Researcher: The surface in question is a mostly helical face of the bacterial RNA-binding protein KhpA, along with the neighbouring loops. The design meant to cover it is a minibinder of 94 residues.

The target sequence is: MPNYAALVEWIVKGLVDLPDQVEVTEDRGSSGAVLVTIKVADQDMGRVIGKKGSTINAIRLIAKAAAVKAKERVDVEVQEEEEPDGER

The starting binder is: SNFNYSNVELAQEFEKLMAAIFNDIKDDVEKDGIDLSRERAKAILEIFKFLAKVIKDLYEGTKDKKDKKKVLKILKKAYKVIDDFEKLVDKVHN

Predicted structure:
């Protein structure tokens, strides 16, 4: 079975200015669907998304191509964290 | 089916994306005056080389002769994006 999180993490770490803050997780739902979630530093959000979502769409396509081969369904999301120190 | 992509279609989408990323960076540098660090340039180049390798693997795995020629043409476009990016990096850093 593909390790979707490892593949996505490698790509994202190559794109961002702060690779040590990259966190990629993989959650398998009860329906057999796989959800890959990308967390990056706020300053790197634009690098991962790209203009008009072009970069994140490529990352999705790579993951979906691997998932088709494994006969799985995968989604890829970028998670936005709350502001640092901004509890309010 | 929503998930039925041919090797030609996958290669096209990956090359299109390489071009889109390159144009984003080119616009950042040339239009907006944004710095492109050596570390960032190196990382983007590695991603471009990875994507070109994926397209090359699609080429090698394509058995239909007509499709194989189409993927080869796309692979050459991917290599041109890499070449153009390397020139941009040289221009900015020299």
């Amino acid at each position: 079975m593909p390790n979707y999180a490892a593949l996505v993490e490698w790509i994202v770490k190559g794109l961002v200015d702060l690779p040590d803050q990259v966190e990629v997780t993989e959650d398998r739902g009860s329906s057999g669907a796989v959800l890959v979630t990308i967390k990056v530093a706020d300053q790197d959000m634009g690098r991962v998304i790209g203009k008009k979502g072009s970069t994140i769409n490529a990352i999705r396509l790579i993951a979906k191509a691997a998932a088709v081969k494994a006969k799985e369904r995968v989604d890829v999301e970028v998670q936005e964290e709350e502001e640092p120190d901004g509890e309010r | 089916s929503n998930f039925n992509y041919s090797n030609v279609e996958l290669a096209q989408e990956f090359e299109k994306l390489m071009a889109a990323i390159f144009n984003d960076i080119k616009d950042d540098v040339e239009k907006d005056g944004i710095d492109l660090s050596r570390e960032r340039a190196k990382a983007i180049l590695e991603i471009f080389k990875f994507l070109a390798k994926v397209i090359k693997d699609l080429y090698e795995g394509t058995k239909d002769k007509k499709d194989k020629k189409k993927v080869l043409k796309i692979l050459k476009k991917a290599y041109k994006v890499i070449d153009d990016f390397e020139k941009l990096v040289d221009k900015v850093h020299n």

Modeller: All the structures and binding effects here come from computational prediction, and none from laboratory measurement. Each step is compared with the template, meaning the best design so far.

Researcher: The first step makes two mutations in the binder's second helix, E39→R and G61→E. The starting design has no reliable placement on the target, so neither old residue has contacts to describe. Is this variant worse at binding?

Modeller: No, it is predicted to be better, and it becomes the template. R39 hydrogen-bonds to the backbone of target K13 and V16, while E61 makes no consistent contact. Arginine's reach toward backbone carbonyls may explain the gain, but the mutations come together, so neither can take the credit.

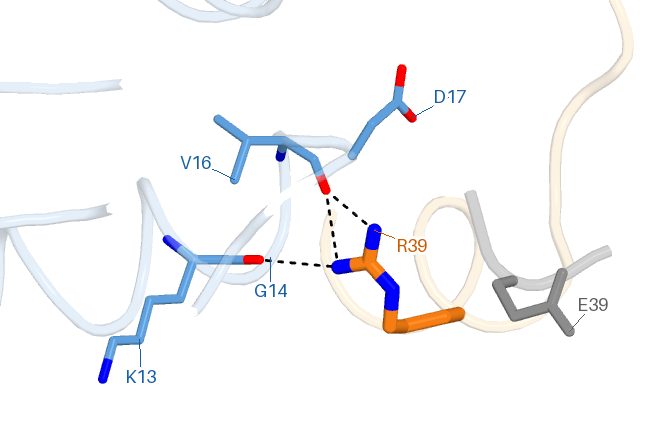
E39→R beside target K13, G14, V16 and D17, with the old side chain gray, the new one orange and target residues blue. Throughout, dashed lines are the polar contacts of just the one model drawn; the text counts only contacts that most of the models share.

Researcher: Next door, binder R40 hydrogen-bonds to the backbone of target L15 and lies against target R47, despite their like charges. True or false: R40→I binds about as well as the template?

Modeller: False; predicted binding is worse, so R40 stays. The variant cannot be placed with confidence. An isoleucine side chain cannot donate that hydrogen bond, which probably matters more than relieving the charge repulsion.

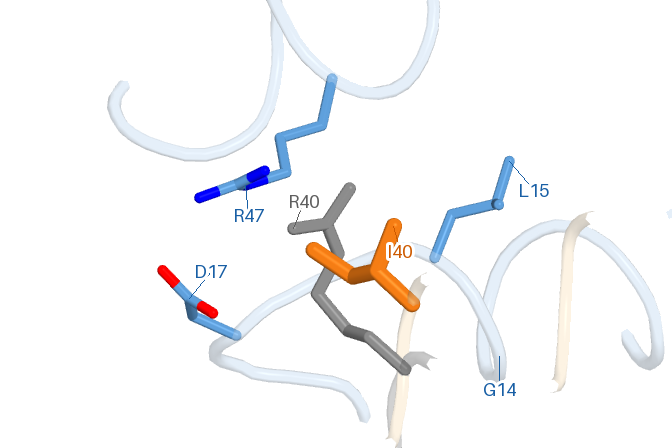
R40→I with target G14, L15, D17 and R47.

Researcher: F3, in the binder's opening loop, only grazes target V68. What would you expect from F3→W?

Modeller: Expect roughly unchanged binding, so the template keeps F3. Tryptophan also just brushes V68, and its larger ring apparently finds little more to cover.

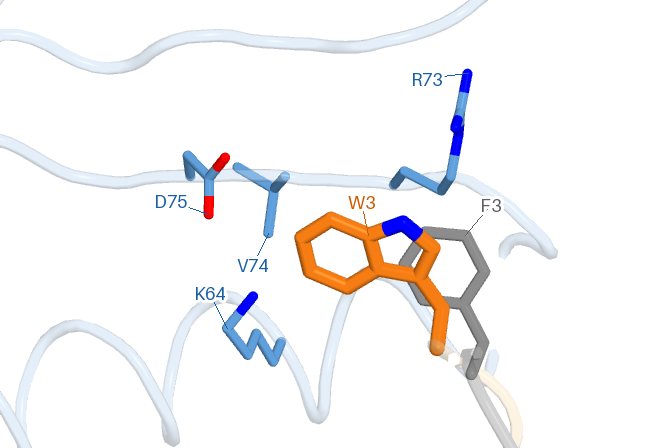
F3→W with target K64, R73, V74 and D75.

Researcher: In the binder's first helix, E13 rests against target L61. Is the E13→M variant worse at binding than the template?

Modeller: No, it is predicted to be better, and it is carried forward. M13 still rests on L61, while binder A20 now meets target S54 and binder D24 hydrogen-bonds to target T55. A flexible, nonpolar side chain plausibly suits a leucine neighbour better than a carboxylate, which is costly to remove from water.

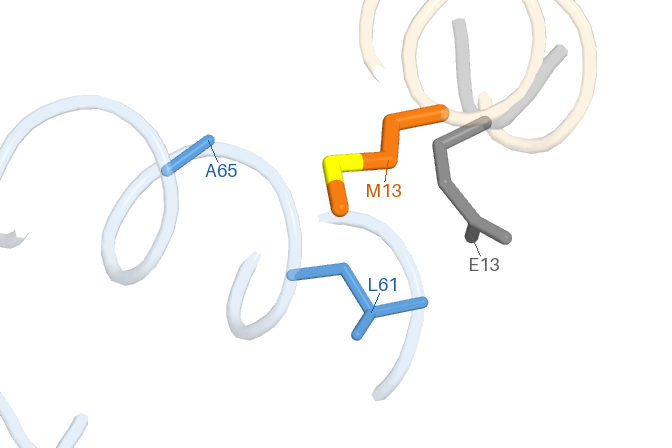
E13→M with target L61 and A65, the old binder laid onto the new pose.

Researcher: Binder R40 now adds a salt bridge to target D17 and contact with target V16 to its earlier interactions. Suppose I claim that R40→V leaves binding about equal. True or false?

Modeller: False; the computed binding is weaker, and R40 remains. Valine only skims target G14 through D17 and R47. Binder I25 gains contact with target R47, and binder I44 with target L15, but these seem not to repay the loss of arginine's reach and polar bonds.

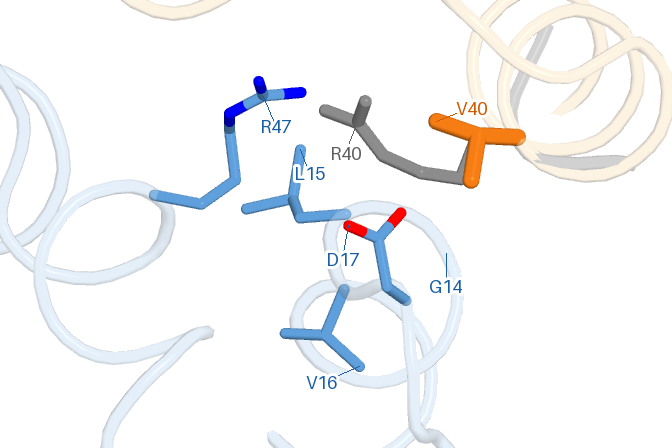
R40→V with target G14, L15, V16, D17 and R47.

Researcher: Y5, in the binder's loop, lies across target A65 and V68. What should happen with Y5→R?

Modeller: Expect much weaker binding, so Y5 is retained. The variant has no dependable bound position. Those small nonpolar residues probably favor an aromatic ring, and a positive charge may be unwelcome near target K64.

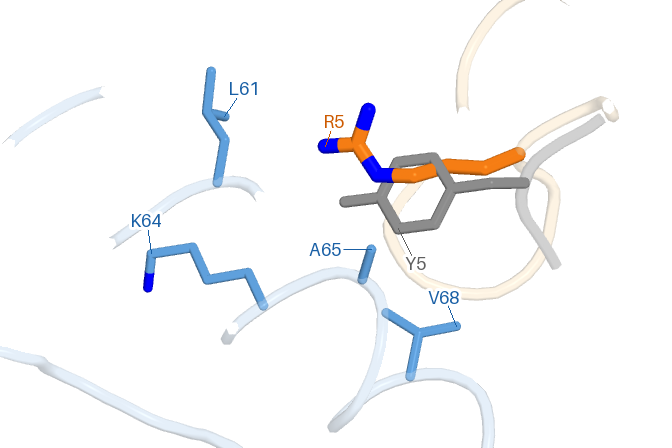
Y5→R with target L61, K64, A65 and V68, the variant laid onto the earlier design's pose.

Researcher: F14, in the binder's first helix, sits against target I62. Does F14→Y make binding worse?

Modeller: No, the prediction improves, and Y14 joins the template. Its ring sits against I62 as before. Tyrosine adds a hydroxyl, but the contacts at this step do not explain the gain.

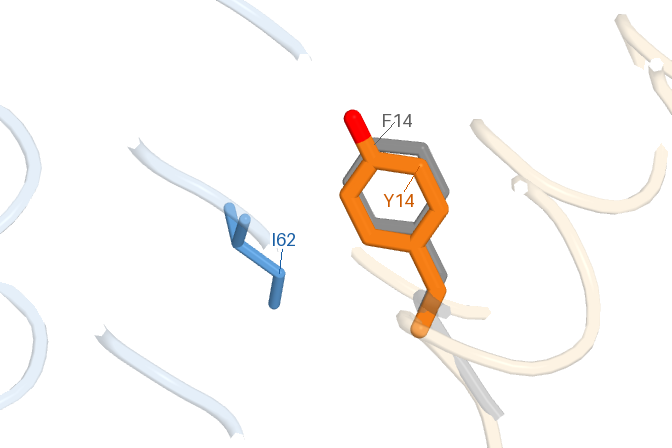
F14→Y beside target I62.

Researcher: Binder R39 hydrogen-bonds to the backbone of target V16 and leans on target P19, while binder A43, a turn along the helix, grazes target G14. True or false: R39→V with A43→S binds about like the template?

Modeller: False; the pair is predicted to bind far worse and is dropped. V39 has no lasting contact, while S43 still grazes G14. Losing arginine's hold on the backbone is a plausible cause, though serine's share cannot be separated out.

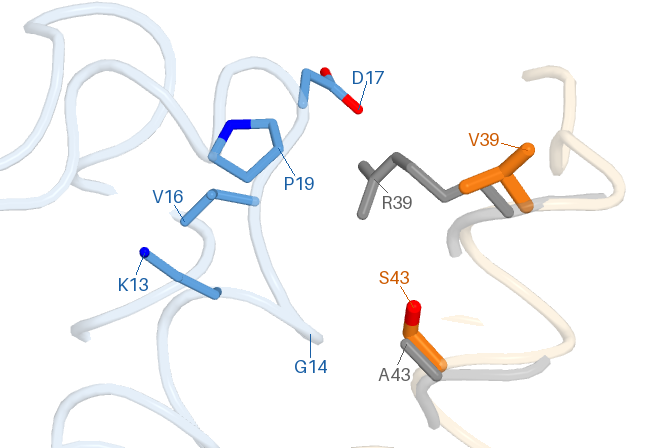
R39→V and A43→S with target K13, G14, V16, D17 and P19.

Researcher: Back to binder M13, which lies on target L61. What would you expect from M13→V?

Modeller: Weaker binding, most likely, so methionine stays. Valine touches both L61 and I62 of the target, so a missing partner is not the explanation. Its short, branched side chain may fit less comfortably, and it is generally less favorable in a helix.

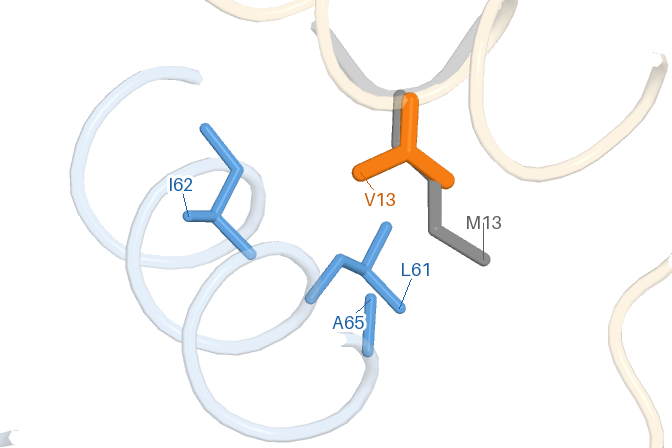
M13→V with target L61, I62 and A65.

Researcher: I47, in the binder's second helix, nestles against target W10 and I11. Is I47→P worse than the template?

Modeller: Yes, far worse in the prediction, and it is not kept. No trustworthy arrangement of the complex emerges. Proline lacks the backbone NH that a helix needs for hydrogen bonding, so it probably distorts the helix as well as disturbing a hydrophobic contact.

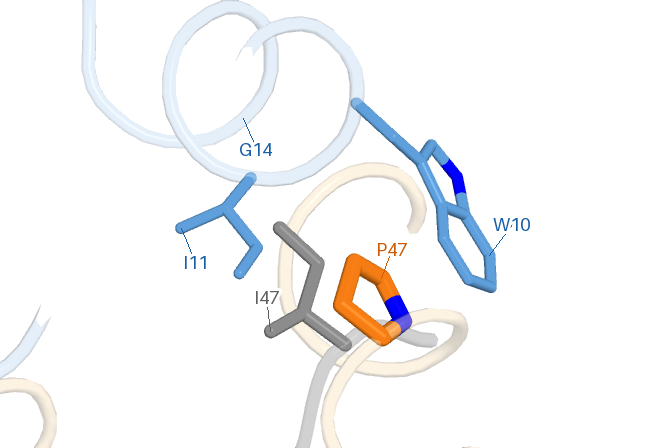
I47→P with target W10, I11 and G14.

Researcher: Now pair F3→Y with I47→T. Binder F3 brushes target V68, and binder I47 covers target W10 and I11. The claim is that binding stays about equal. True or false?

Modeller: False; modelled binding is far worse, and neither mutation is adopted. Y3 still brushes V68. T47 keeps W10 but loses I11, which binder L17 now touches. I suspect the smaller, more polar threonine suits this hydrophobic patch poorly, but the step does not isolate it.

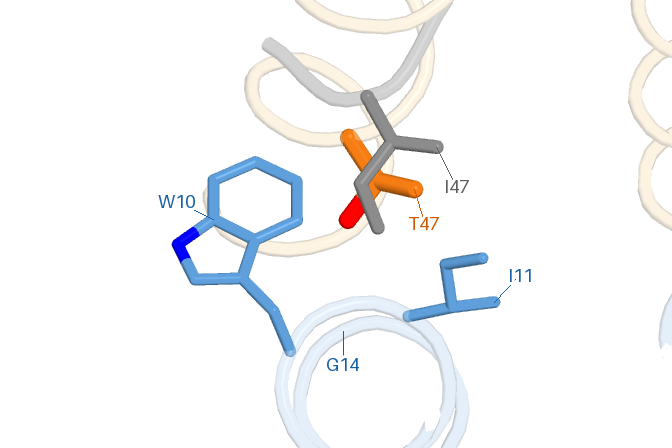
I47→T with target W10, I11 and G14.

Researcher: L10, in the binder's first helix, presses on target A65. What would L10→I do?

Modeller: Expect stronger binding, probably, and I10 enters the template. It touches A65 only lightly. Binder L17 gains contact with target I59, while binder D28 loses its salt bridge to target R47. The helix may settle a little differently, but these changes offer no clear explanation.

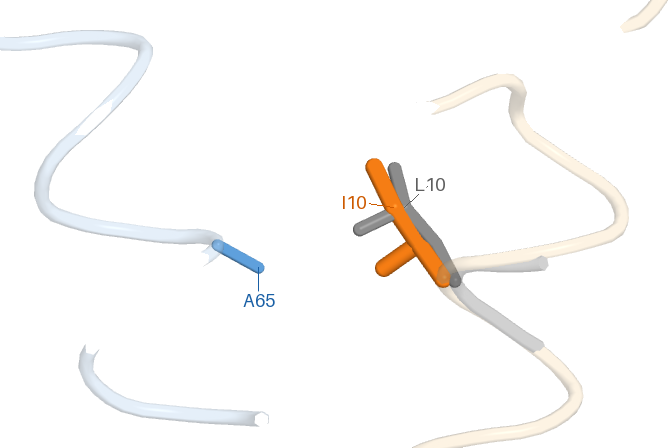
L10→I beside target A65.

Researcher: On this updated template, binder I47 still lies against target W10 and I11. Is I47→P worse in this setting?

Modeller: Yes, predicted binding is again far worse, and I47 stays. The variant again lacks a reliable placement, consistent with a backbone problem that a change in the other helix would not cure.

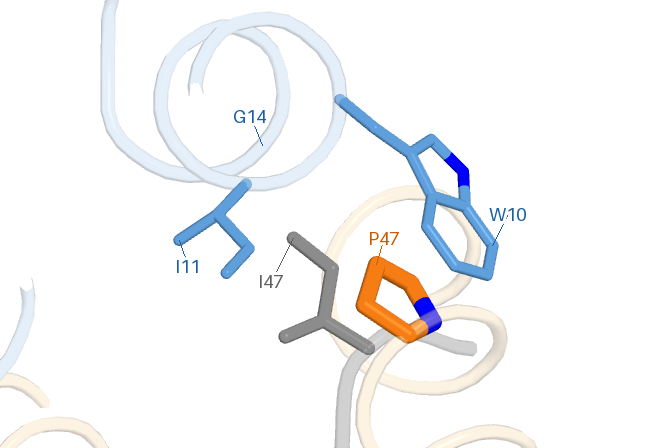
I47→P shown with target W10, I11 and G14.

Researcher: Take Y5→R together with I47→Y. Binder Y5 covers target A65 and V68, and binder I47 covers target W10 and I11. True or false: variant and template bind about equally?

Modeller: False; the variant is computed to bind far worse and is set aside. Its position on the target is uncertain. Y5→R is damaging alone in an earlier template, so this step cannot tell us whether tyrosine is tolerated at binder position 47.

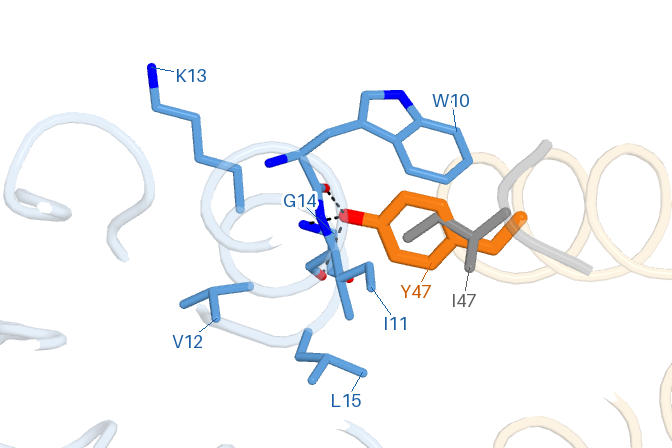
I47→Y with target residues W10 through L15.

Researcher: I44, in the binder's second helix, just reaches target G14. What do you expect from I44→T?

Modeller: Expect little change in binding, so the template keeps I44. Threonine makes the same glancing contact. Binder D28 regains its salt bridge to target R47, and binder K31 is no longer close to the like-charged target K51, without a net benefit. So light a contact probably leaves room for a polar residue.

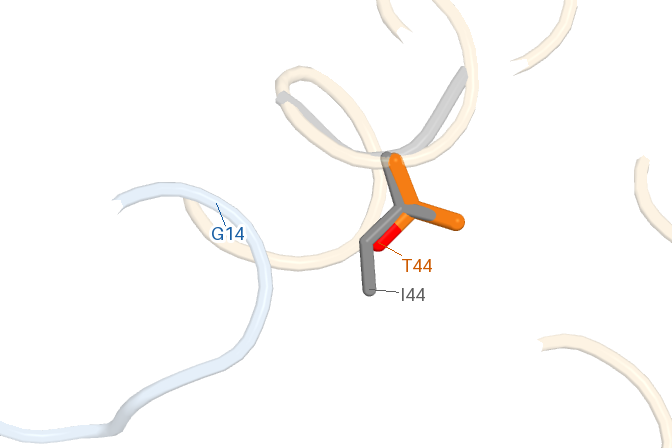
I44→T beside target G14.

Researcher: L17, in the binder's first helix, contacts target A58, I59 and I62. Is the L17→A variant a worse binder?

Modeller: No, it is predicted to be better and becomes the template. A17 keeps A58 and I62. In the binder's loop, F3 now lies against target K71 and E72, and Y5 trades contact with target A65 for a hydrogen bond to target K64. Binder A20 loses target S54, and binder I21 loses target L15. The smaller side chain may let the whole binder seat itself more favorably.

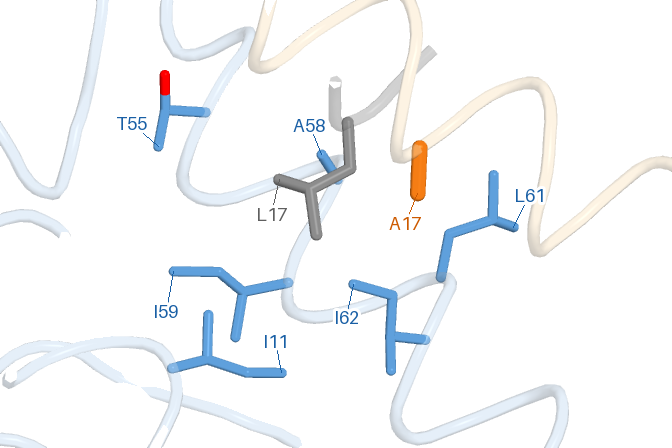
L17→A with target I11, T55, A58, I59, L61 and I62.

Researcher: D32, in the binder's first helix, forms a salt bridge with target K51, and binder A43 now rests on target G14. True or false: D32→H with A43→N leaves binding about equal?

Modeller: True, as predicted, and the template is unchanged. H32 only brushes K51, N43 still rests on G14, and binder R39 loses its hydrogen bond to the backbone of target K13. The salt bridge seems dispensable, although the mutations could be offsetting each other.

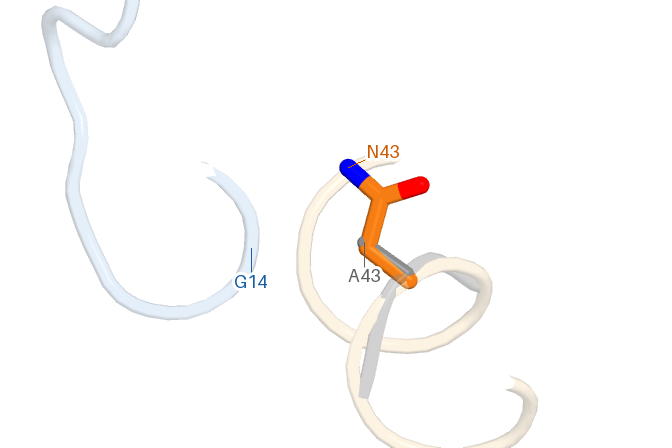
A43→N beside target G14.

Researcher: L58, in the binder's second helix, makes faint contact with target K69. What would follow from L58→M?

Modeller: Expect much the same binding, so L58 stays. Methionine has no persistent target contact, while binder I10 settles against target A65. Binder position 58 appears to be peripheral.

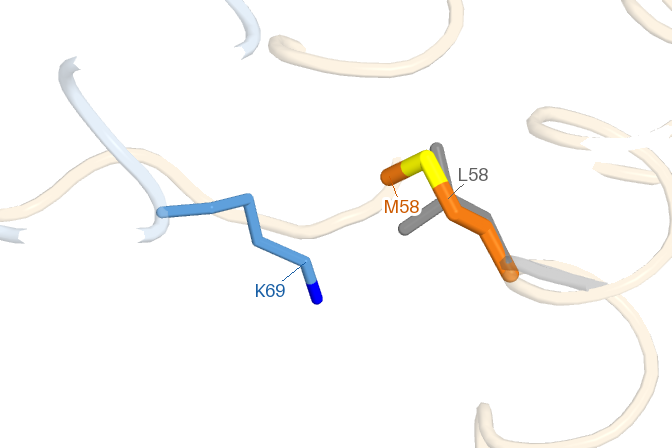
L58→M beside target K69.

Researcher: Binder Y5 hydrogen-bonds to target K64 and lies on target V68. Is Y5→W worse at binding?

Modeller: No, the predictions are comparable, and Y5 remains. Tryptophan loses the hydrogen bond but lies against both K64 and V68. Set beside the arginine result, this suggests that an aromatic surface matters more here than the hydroxyl.

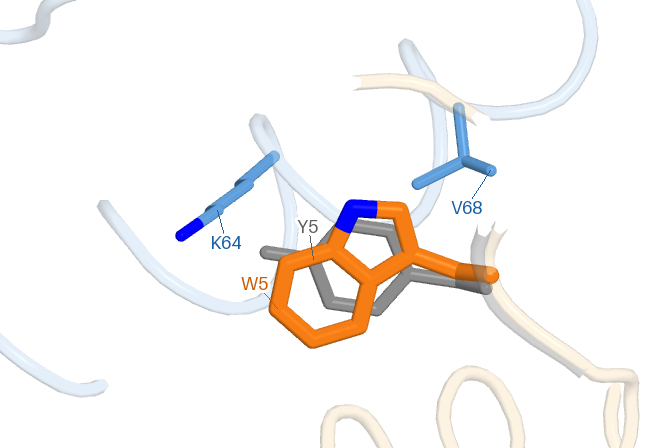
Y5→W with target K64 and V68.

Researcher: Which design ranks highest overall?

Modeller: The one carrying L10→I, E13→M, F14→Y, L17→A, E39→R and G61→E. It is predicted to bind far better than the start, with a confidently modelled interface.

Its sequence is: SNFNYSNVEIAQMYEKAMAAIFNDIKDDVEKDGIDLSRRRAKAILEIFKFLAKVIKDLYEETKDKKDKKKVLKILKKAYKVIDDFEKLVDKVHN

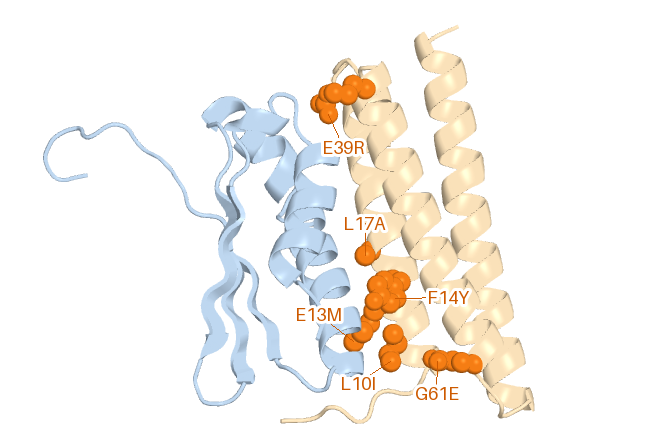
The whole final complex, with the target pale blue, the binder pale orange and the side chains that differ from the start as orange spheres.

Researcher: What does this target want from a binder?

Modeller: The predictions favor a largely nonpolar first helix against the target stretch from A58 to K69. That means isoleucine at binder position 10, flexible methionine at 13, tyrosine at 14 and a small alanine at 17. In the final complex, binder Y14 also hydrogen-bonds to the backbone of target A66. Polar contacts border this patch, with binder D24 bonding to target S54 and T55, and binder E61 pairing with target K69, though neither is tested alone. In the binder's loop, position 5 does well with tyrosine or tryptophan over target V68.

On the second helix, they favor hydrophobic I47 against target W10 and I11, and long hydrogen-bond donors at binder positions 39 and 40. These two arginines reach the target backbone at K13, L15 and V16, and R40 also pairs with target D17. Binder positions 3, 44 and 58 tolerate the single mutations tried there.

The predictions argue against trading R40, and probably R39, for a branched nonpolar residue. They also disfavor arginine at binder position 5, glutamate or valine at 13, and proline, or possibly a small polar residue, at 47.